Engineer: The target is a NodB homology domain-containing protein: MDFTVQRYRELLRALMNNGYQFQTFAEFIAKPGKKSIVLRHDVDLLPQNSLAFAKLQASKGIKGTYYFRAVPESWNEKIILKIADLGHEIGYHYECLTTTKGDVEAGIQDFRNNLFALRELTPVSTICMHGSPLSKYDSKDLWKTYRYQDFGIIGEPYFDIDYDKVYYLTDTGRKWDGHKTSVRDWVNTRYDKTFHSTPEIVEALKNAAFPNQVMFTFHPQRWNDNIIKWSKELVLQNVKNVVKKHFYVKNNL

The starting design is a 64-residue minibinder: MTNKQLLELGKLTYPYFTKEEKKELKQRLKIYVDDYKQYGNPDPNASPSDAKFLISLYEFVIKQ

Here is the predicted structure of the unmutated complex.
């Protein structure tokens, strides 16, 4: 059973025991460590799951980066502040051209408004594009016309990481195959090594065969997949119970 | 968990339903809602909150 909280604890332990430092994305851009892990978290929804990851990391003295969308499913002021207070980097997970249906002028205004709203809560110095397979718009296209540096942003993972030097791993598809199996997580790299599971990564760490600089992208809502499955089943069972009771009573009148 | 909490959980989790799960949920809700609108609640002691839960959830899913 991979992608459980238990497997995540094992992964963290293996990284810590093998001499990796943990940098926020902002820290990594400013001064990349030779043996460094960036724990990037895309908070697409269910921000309570991200708070659980943030607490676990902080309990071990680890700092990561958490990207929040400007939508109710992601944006939770109390959770953002709690994660920031634990020492993690908060960033803006932008989808502006999806929101404005490709209107670049409206898109940059949407970007500015949401960035400054997030900055009212906590410092924000990095951003990350939120991609959706249901959207025909690529919000990175804002930067064909505008410069995110003009908003005091120092980095964006799709532009400011050399993926020939930094190995990329993502939990998309519930395999660590990275960008190779995901259209929206795809990065251009000449790295050819693959890891298919968390146990494979742990084994590579033990054998000193794991890359020195790695960006992990986590979707904390997906690591609680058993909770999501349980929640779906709870909703369905309660709907079925009400329906069954209604027609049982009706048929026995 | 209250029916109000279950409704909000249903809205939050609906995007994670497969296409087949969404179809089944919509069909079950439709059968209930149609019967309820025509004949009302057959149990005179039933809580109106059960009906509100299913009707509200149905109204949500048909807008998706």
């Amino acid at each position: 059973m991979d992608f459980t909280v238990q497997r995540y604890r094992e992964l963290l332990r293996a990284l810590m025991n093998n001499g990796y430092q943990f940098q926020t994305f902002a820290e990594f851009i400013a001064k990349p460590g030779k043996k460094s892990i960036v724990l990037r978290h895309d908070v697409d929804l269910l921000p309570q799951n991200s708070l659980a990851f943030a607490k676990l990391q902080a309990s071990k003295g680890i700092k990561g980066t958490y990207y929040f969308r400007a939508v109710p499913e992601s944006w939770n002021e109390k959770i953002i502040l709690k994660i920031a207070d634990l020492g993690h980097e908060i960033g803006y997970h932008y989808e502006c051209l999806t929101t404005t249906k490709g209107d670049v002028e409206a898109g940059i205004q949407d970007f500015r408004n949401n960035l400054f709203a997030l900055r009212e809560l906590t410092p924000v110095s990095t951003i990350c594009m939120h991609g959706s397979p249901l959207s025909k718009y690529d919000s990175k296209d804002l930067w064909k016309t505008y410069r995110y540096q003009d908003f005091g942003i120092i980095g964006e993972p799709y532009f400011d990481i050399d993926y020939d030097k930094v190995y990329y791993l993502t939990d998309t598809g519930r395999k660590w195959d990275g960008h190779k199996t995901s259209v929206r997580d795809w990065v251009n790299t000449r790295y050819d090594k693959t890891f298919h599971s968390t146990p494979e990564i742990v084994e590579a760490l033990k054998n000193a065969a794991f890359p020195n600089q790695v960006m992990f992208t986590f979707h904390p809502q997906r690591w609680n997949d058993n909770i999501i499955k349980w929640s779906k089943e709870l909703v369905l069972q309660n709907v079925k119970n009400v329906v069954k009771k209604h027609f049982y009573v009706k048929n026995n009148l | 968990m209250t029916n109000k909490q279950l409704l909000e959980l249903g809205k939050l989790t609906y995007p994670y339903f497969t296409k087949e799960e969404k179809k089944e949920l919509k069909q079950r809700l439709k059968i209930y809602v149609d019967d309820y609108k025509q004949y009302g609640n057959p149990d005179p002691n039933a809580s109106p909150s059960d009906a509100k839960f299913l009707i509200s959830l149905y109204e949500f899913v048909i807008k998706q």

Where do they meet?

Analyst: The binder's three helices gather around a helical stretch of the target, from I228 to K250. There the target presents hydrophobic side chains, including L234, V235, V239, V242 and F247, interspersed with lysines. All structures and changes in binding described here are predictions, not measurements. Each mutant is compared with the template, meaning the best design so far.

Engineer: What happens with L6Y, D35G and L57I in the binder?

Analyst: Predicted affinity falls sharply, and no reliable pose emerges. Binder L6 originally rests against target L234 and N238, while D35 forms a hydrogen bond with target H246 and a salt bridge with K250. Glycine can make neither side-chain bond and may loosen helix 2, but its effect cannot be separated from the other substitutions.

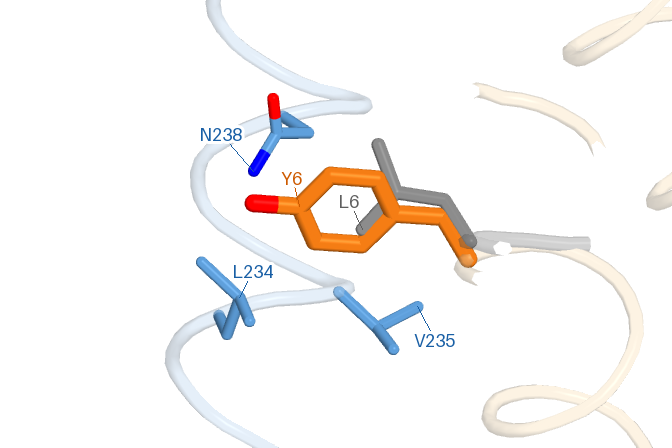
L6Y is overlaid on the earlier pose near target L234, V235 and N238, with the old side chain gray, the new one orange and target residues blue. Dashes in these pictures mark polar contacts in a single prediction; a bond that most other predictions lack is treated as absent in the text.

Engineer: And L6H with F17Y?

Analyst: The modelled interaction gets much weaker, leaving the binder's placement uncertain. Both substitutions add polarity at packing sites, L6 against target L234 and F17 against target K232 and L236, which may explain the loss.

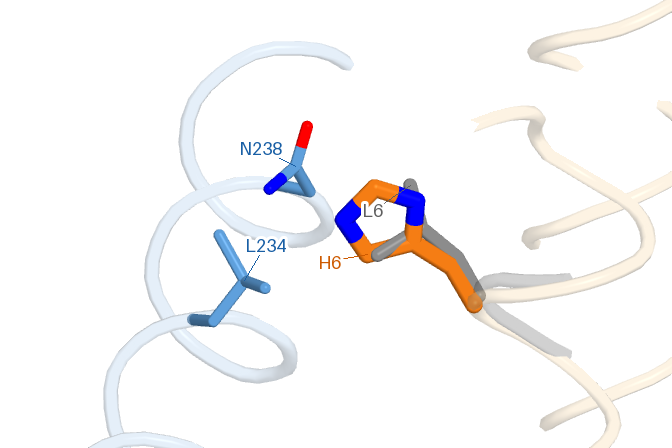
L6H is laid onto the earlier pose beside target L234 and N238.

Engineer: What about L29M and Y32W in helix 2?

Analyst: They are predicted to diminish binding. Binder L29 normally meets target V239, and Y32 meets target V242, V243 and H246. The mutant docks differently, with W32 against target I227 and I228 and M29 grazing target S231. Perhaps the new side chains fit the original seat poorly.

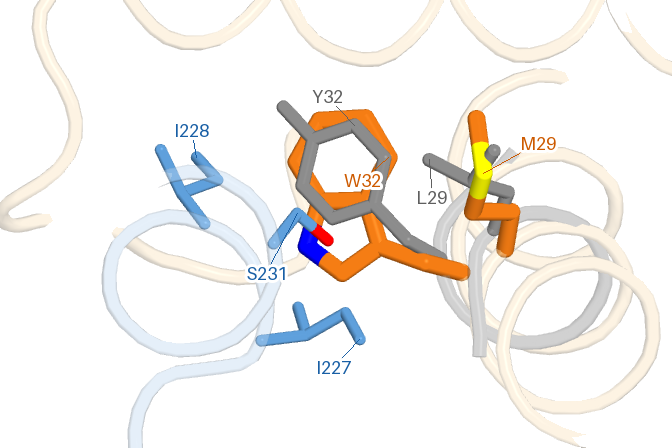
Y32W and L29M appear near target I227, I228 and S231, with the old binder laid onto the new pose.

Engineer: How do L9V and T13Q fare in helix 1?

Analyst: Predicted affinity falls steeply, with no dependable pose. Both original residues touch target S231, and L9 also reaches target V235. Shortening one and lengthening the other plausibly spoils the fit of this helix.

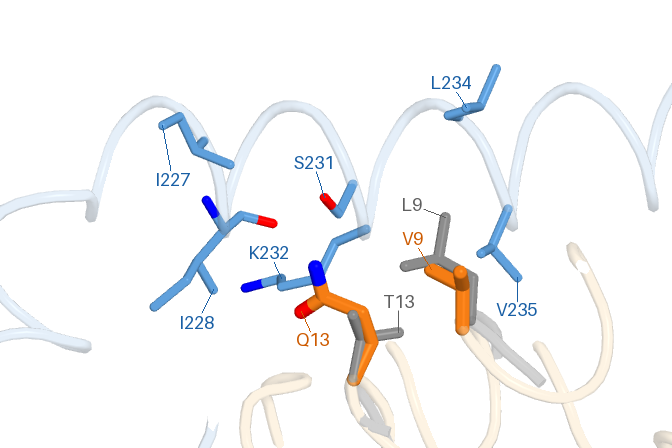
T13Q and L9V are overlaid on the earlier pose near target S231, K232 and V235.

Engineer: What do T13V, R28Y and L54M do?

Analyst: Predicted affinity rises, and this mutant becomes the template. Binder R28 places a positive charge beside target K240. Tyrosine removes that likely repulsion and lies against target P133, L134, K240 and V243, while binder E24 gains a salt bridge to the same lysine. Position 13 shifts from target S231 to K232, and M54 keeps leucine's contacts with target V239 and V242. Y28 is an appealing explanation, though it is not isolated.

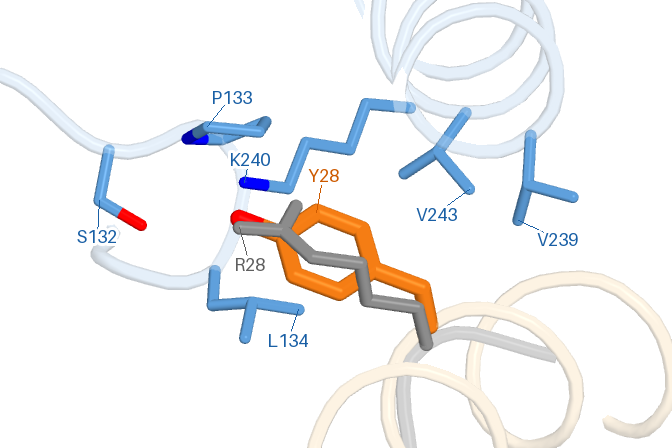
R28Y is shown among target P133, L134, K240 and V243, with the old binder laid onto the new pose.

Engineer: And L9I, L25Y and P42F?

Analyst: The modelled interaction gets weaker. Binder I9 loses target S231, and Y25 trades target L236 and V239 for V235. In the binder's loop, F42 adds target L253 to proline's contacts, apparently too little to make up for the disturbed leucine packing.

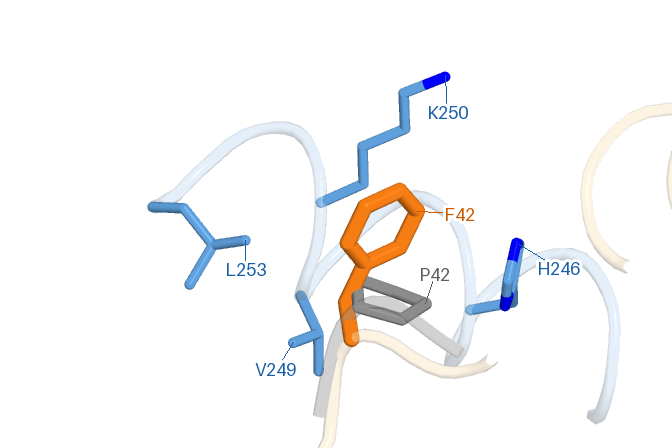
P42F sits by target H246, V249, K250 and L253.

Engineer: What follows from L29Y, D50I and M54D?

Analyst: They are predicted to diminish binding greatly, and the pose becomes uncertain. The original residues cover target V239 and V242. Burying aspartate's charge against those valines is probably costly, and tyrosine may crowd them.

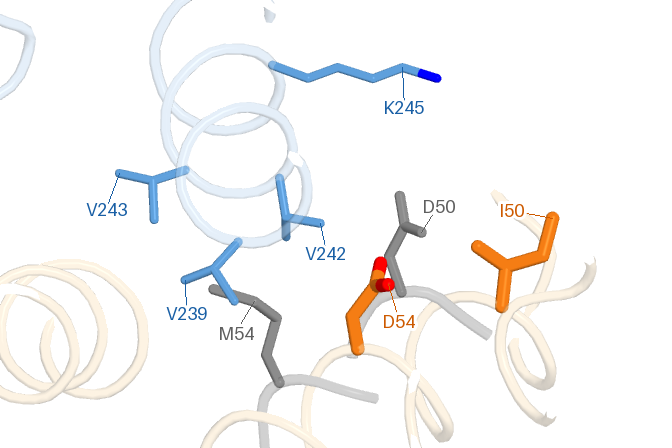
M54D and D50I are shown with target V239, V242, V243 and K245.

Engineer: How about L6R and P42K?

Analyst: Predicted affinity falls. Binder R6 keeps target N238 but loses L234 and V235, while K42 gives up proline's hold on target H246, V249 and K250. Positive charges seem poor replacements for nonpolar packing on this lysine-rich surface.

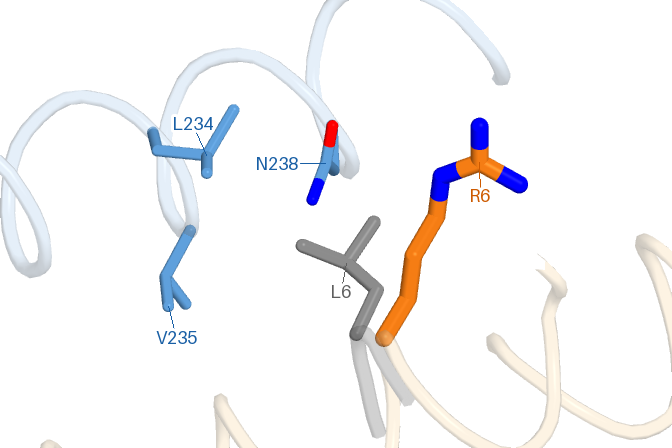
L6R appears beside target L234, V235 and N238.

Engineer: What if L9F accompanies the reversions V13T and M54L?

Analyst: The modelled interaction weakens. Binder F9 swaps target V235 for L234, L6 also loses target V235, and T13 only brushes the surface. L54 retains methionine's contacts, so altered helix 1 packing is a plausible cause.

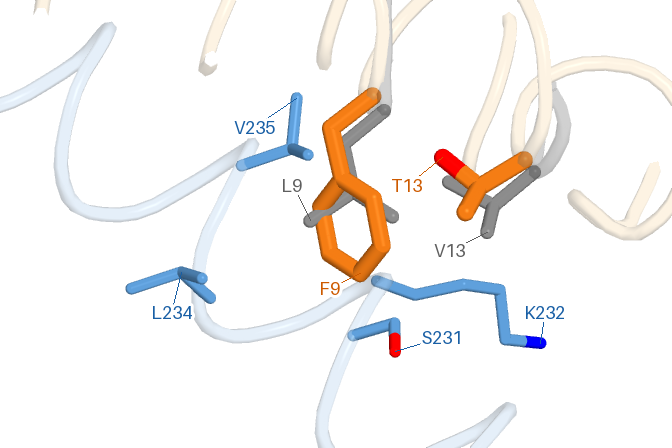
L9F and V13T are drawn with target S231, K232, L234 and V235.

Engineer: And V13A, E24R and D50F?

Analyst: Predicted affinity falls a long way, without a trustworthy pose. Alanine offers target K232 less surface, arginine turns a salt-bridge partner of target K240 into a like charge, and phenylalanine adds bulk by target V242. Any of these could contribute.

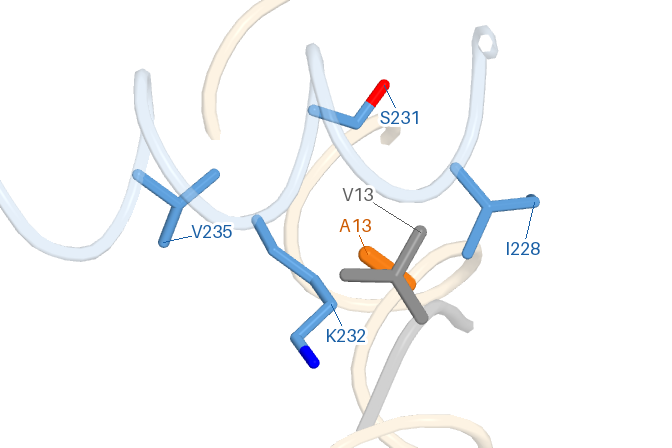
V13A is shown near target I228, S231, K232 and V235.

Engineer: What comes of Q27K, Y28K and P44D?

Analyst: This mutant is predicted to diminish binding. Binder positions 27, 28 and 31 all lose target L134, and K28 merely skims target V239, K240 and V243. Position 44 has no stable contact either way. The lysines likely sacrifice packing on the target loop while restoring repulsion near target K240.

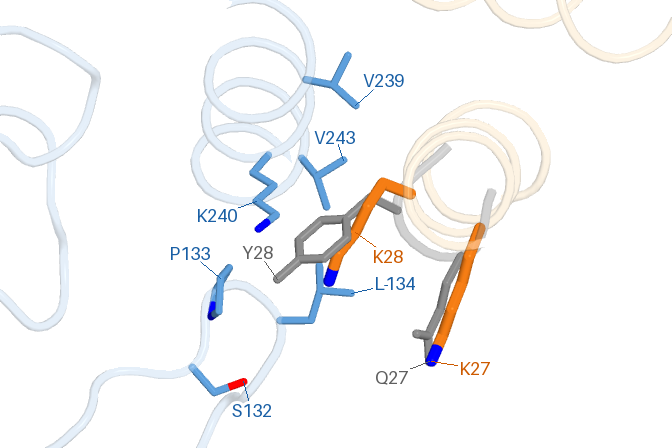
Y28K and Q27K appear with target P133, L134, K240 and V243.

Engineer: And Q27M with I31A?

Analyst: The modelled interaction gets stronger, and both enter the template. Binder M27 touches target L134 as glutamine does, but its nonpolar side chain may suit leucine better. A31 has only glancing contact with target L134 and F247, where isoleucine packs, so the contacts do not show why it would help.

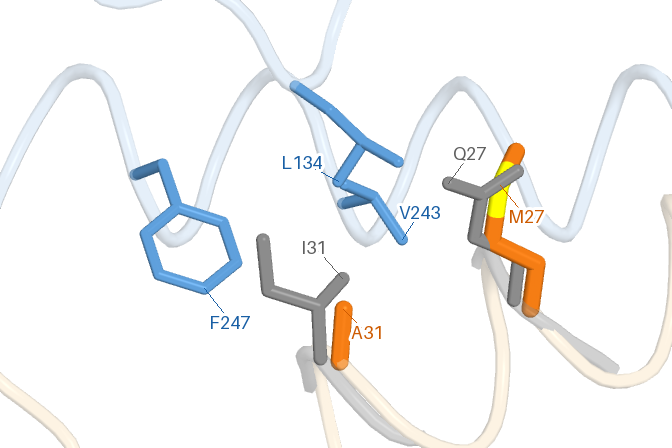
I31A and Q27M sit near target L134, V243 and F247.

Engineer: How do M1E, F17Y and F53N compare?

Analyst: Predicted affinity falls. Binder Y17 adds a hydrogen bond to the backbone of target K232, but E1 lets go of target L234 and N53 of target V239. The lost hydrophobic packing probably outweighs that bond.

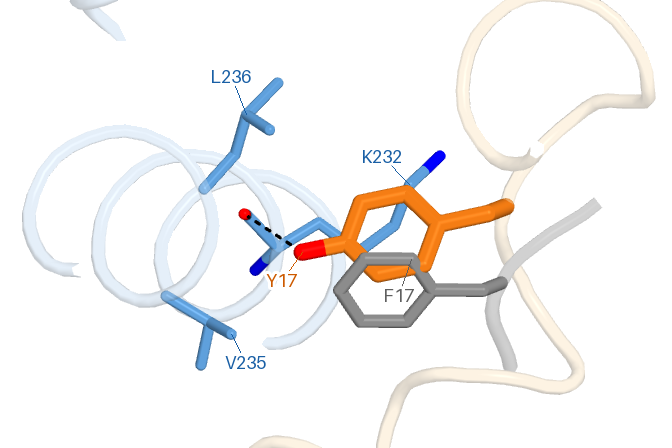
F17Y is drawn beside target K232, V235 and L236.

Engineer: What about L6W, L9W and P42Y?

Analyst: Together they are predicted to diminish binding. Binder W9 reaches target V5 and Y42 reaches target L253, yet W6 loses target V235, M1 loses target L234, and D35 no longer packs against target K250. The large rings may displace their neighbours.

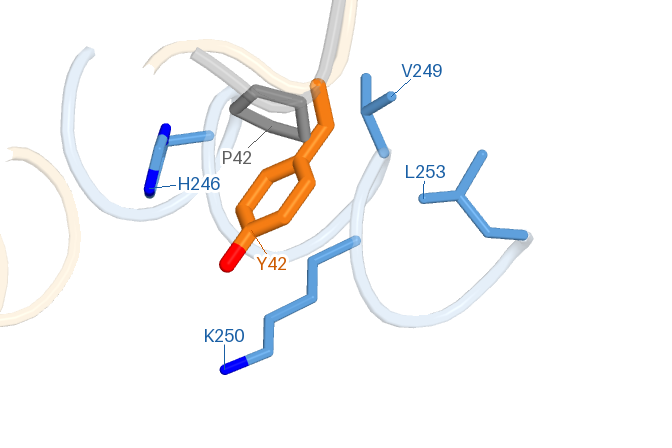
P42Y is shown by target H246, V249, K250 and L253, with the old binder laid onto the new pose.

Engineer: And E24T, D43N and N45D?

Analyst: They are predicted to boost binding, and all three join the template. The contacts leave this largely unexplained. Binder T24 gives up the salt bridge to target K240, N43 touches target V249 just as aspartate does, and position 45 still has no lasting contact. Binder A31 does settle against target L134.

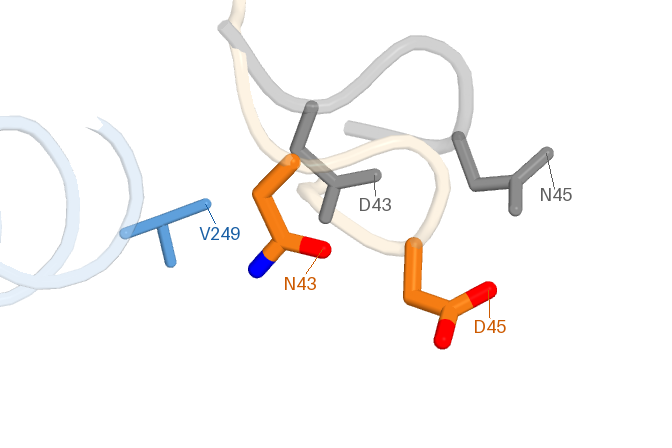
D43N and N45D appear with target V249.

Engineer: What is the effect of F17W and P42H?

Analyst: The modelled interaction gets weaker. Binder W17 spreads onto target V235 and L236, while L25 loses that leucine, suggesting competition for space. H42 keeps target H246 but loses V249 and K250. A new hydrogen bond from binder N43 to the backbone of target K245 apparently does not compensate.

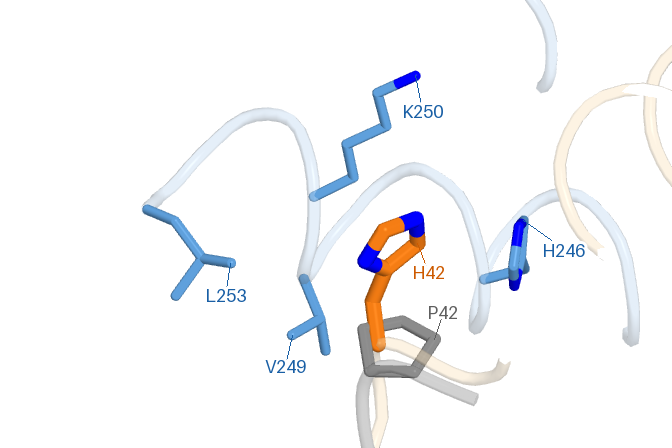
P42H is drawn near target H246, V249, K250 and L253.

Engineer: And F17Y with P42T?

Analyst: Predicted affinity is essentially unchanged, so the template stays. Binder Y17 hydrogen-bonds to the backbone of target K232, and T42 to the backbone and side chain of target H246. Proline's packing on target V249 and K250 disappears, so gains and losses may cancel.

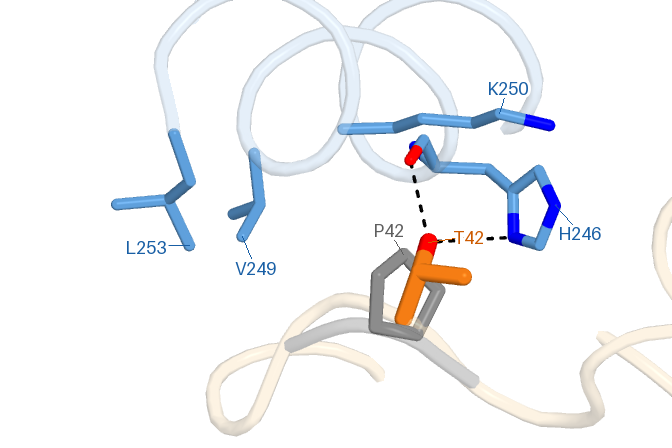
P42T sits beside target H246, V249, K250 and L253.

Engineer: Which design is best overall?

Analyst: The one carrying T13V, E24T, Q27M, R28Y, I31A, D43N, N45D and L54M. Its interface is confidently modelled, and its predicted affinity is far above the starting design's: MTNKQLLELGKLVYPYFTKEEKKTLKMYLKAYVDDYKQYGNPNPDASPSDAKFMISLYEFVIKQ

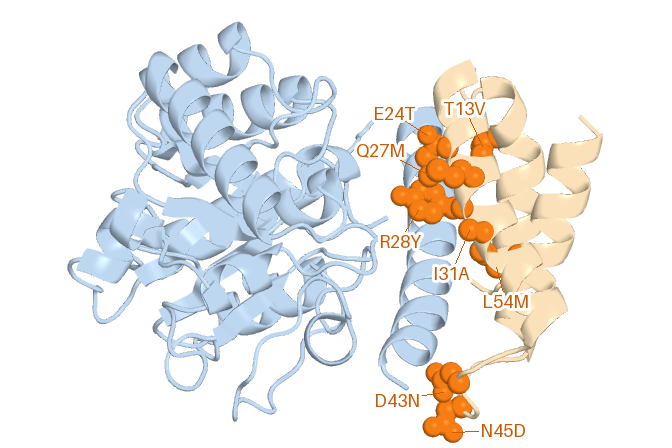
The final complex shows the target in pale blue and the binder in pale orange, with side chains that differ from the start as orange spheres.

Engineer: What does this target want from a binder?

Analyst: The predictions favor moderately sized hydrophobic side chains along its helical stretch: binder L6, L9 and V13 over target S231 to N238, and binder L25, L29, F53 and M54 around target V239. They also favor uncharged packing on target L134, supplied by M27 and aromatic Y28, with small A31 tolerated alongside. At the edges, the best design keeps binder E21 and D35 paired with target K232 and K250, and binder Y32 and P42 against target H246.

Because the substitutions come in groups, each preference is an inference. Still, the predictions argue against positive charges near the target's lysines, polar replacements in the hydrophobic patch, and bulky rings in place of the interface leucines, even when those rings add contacts.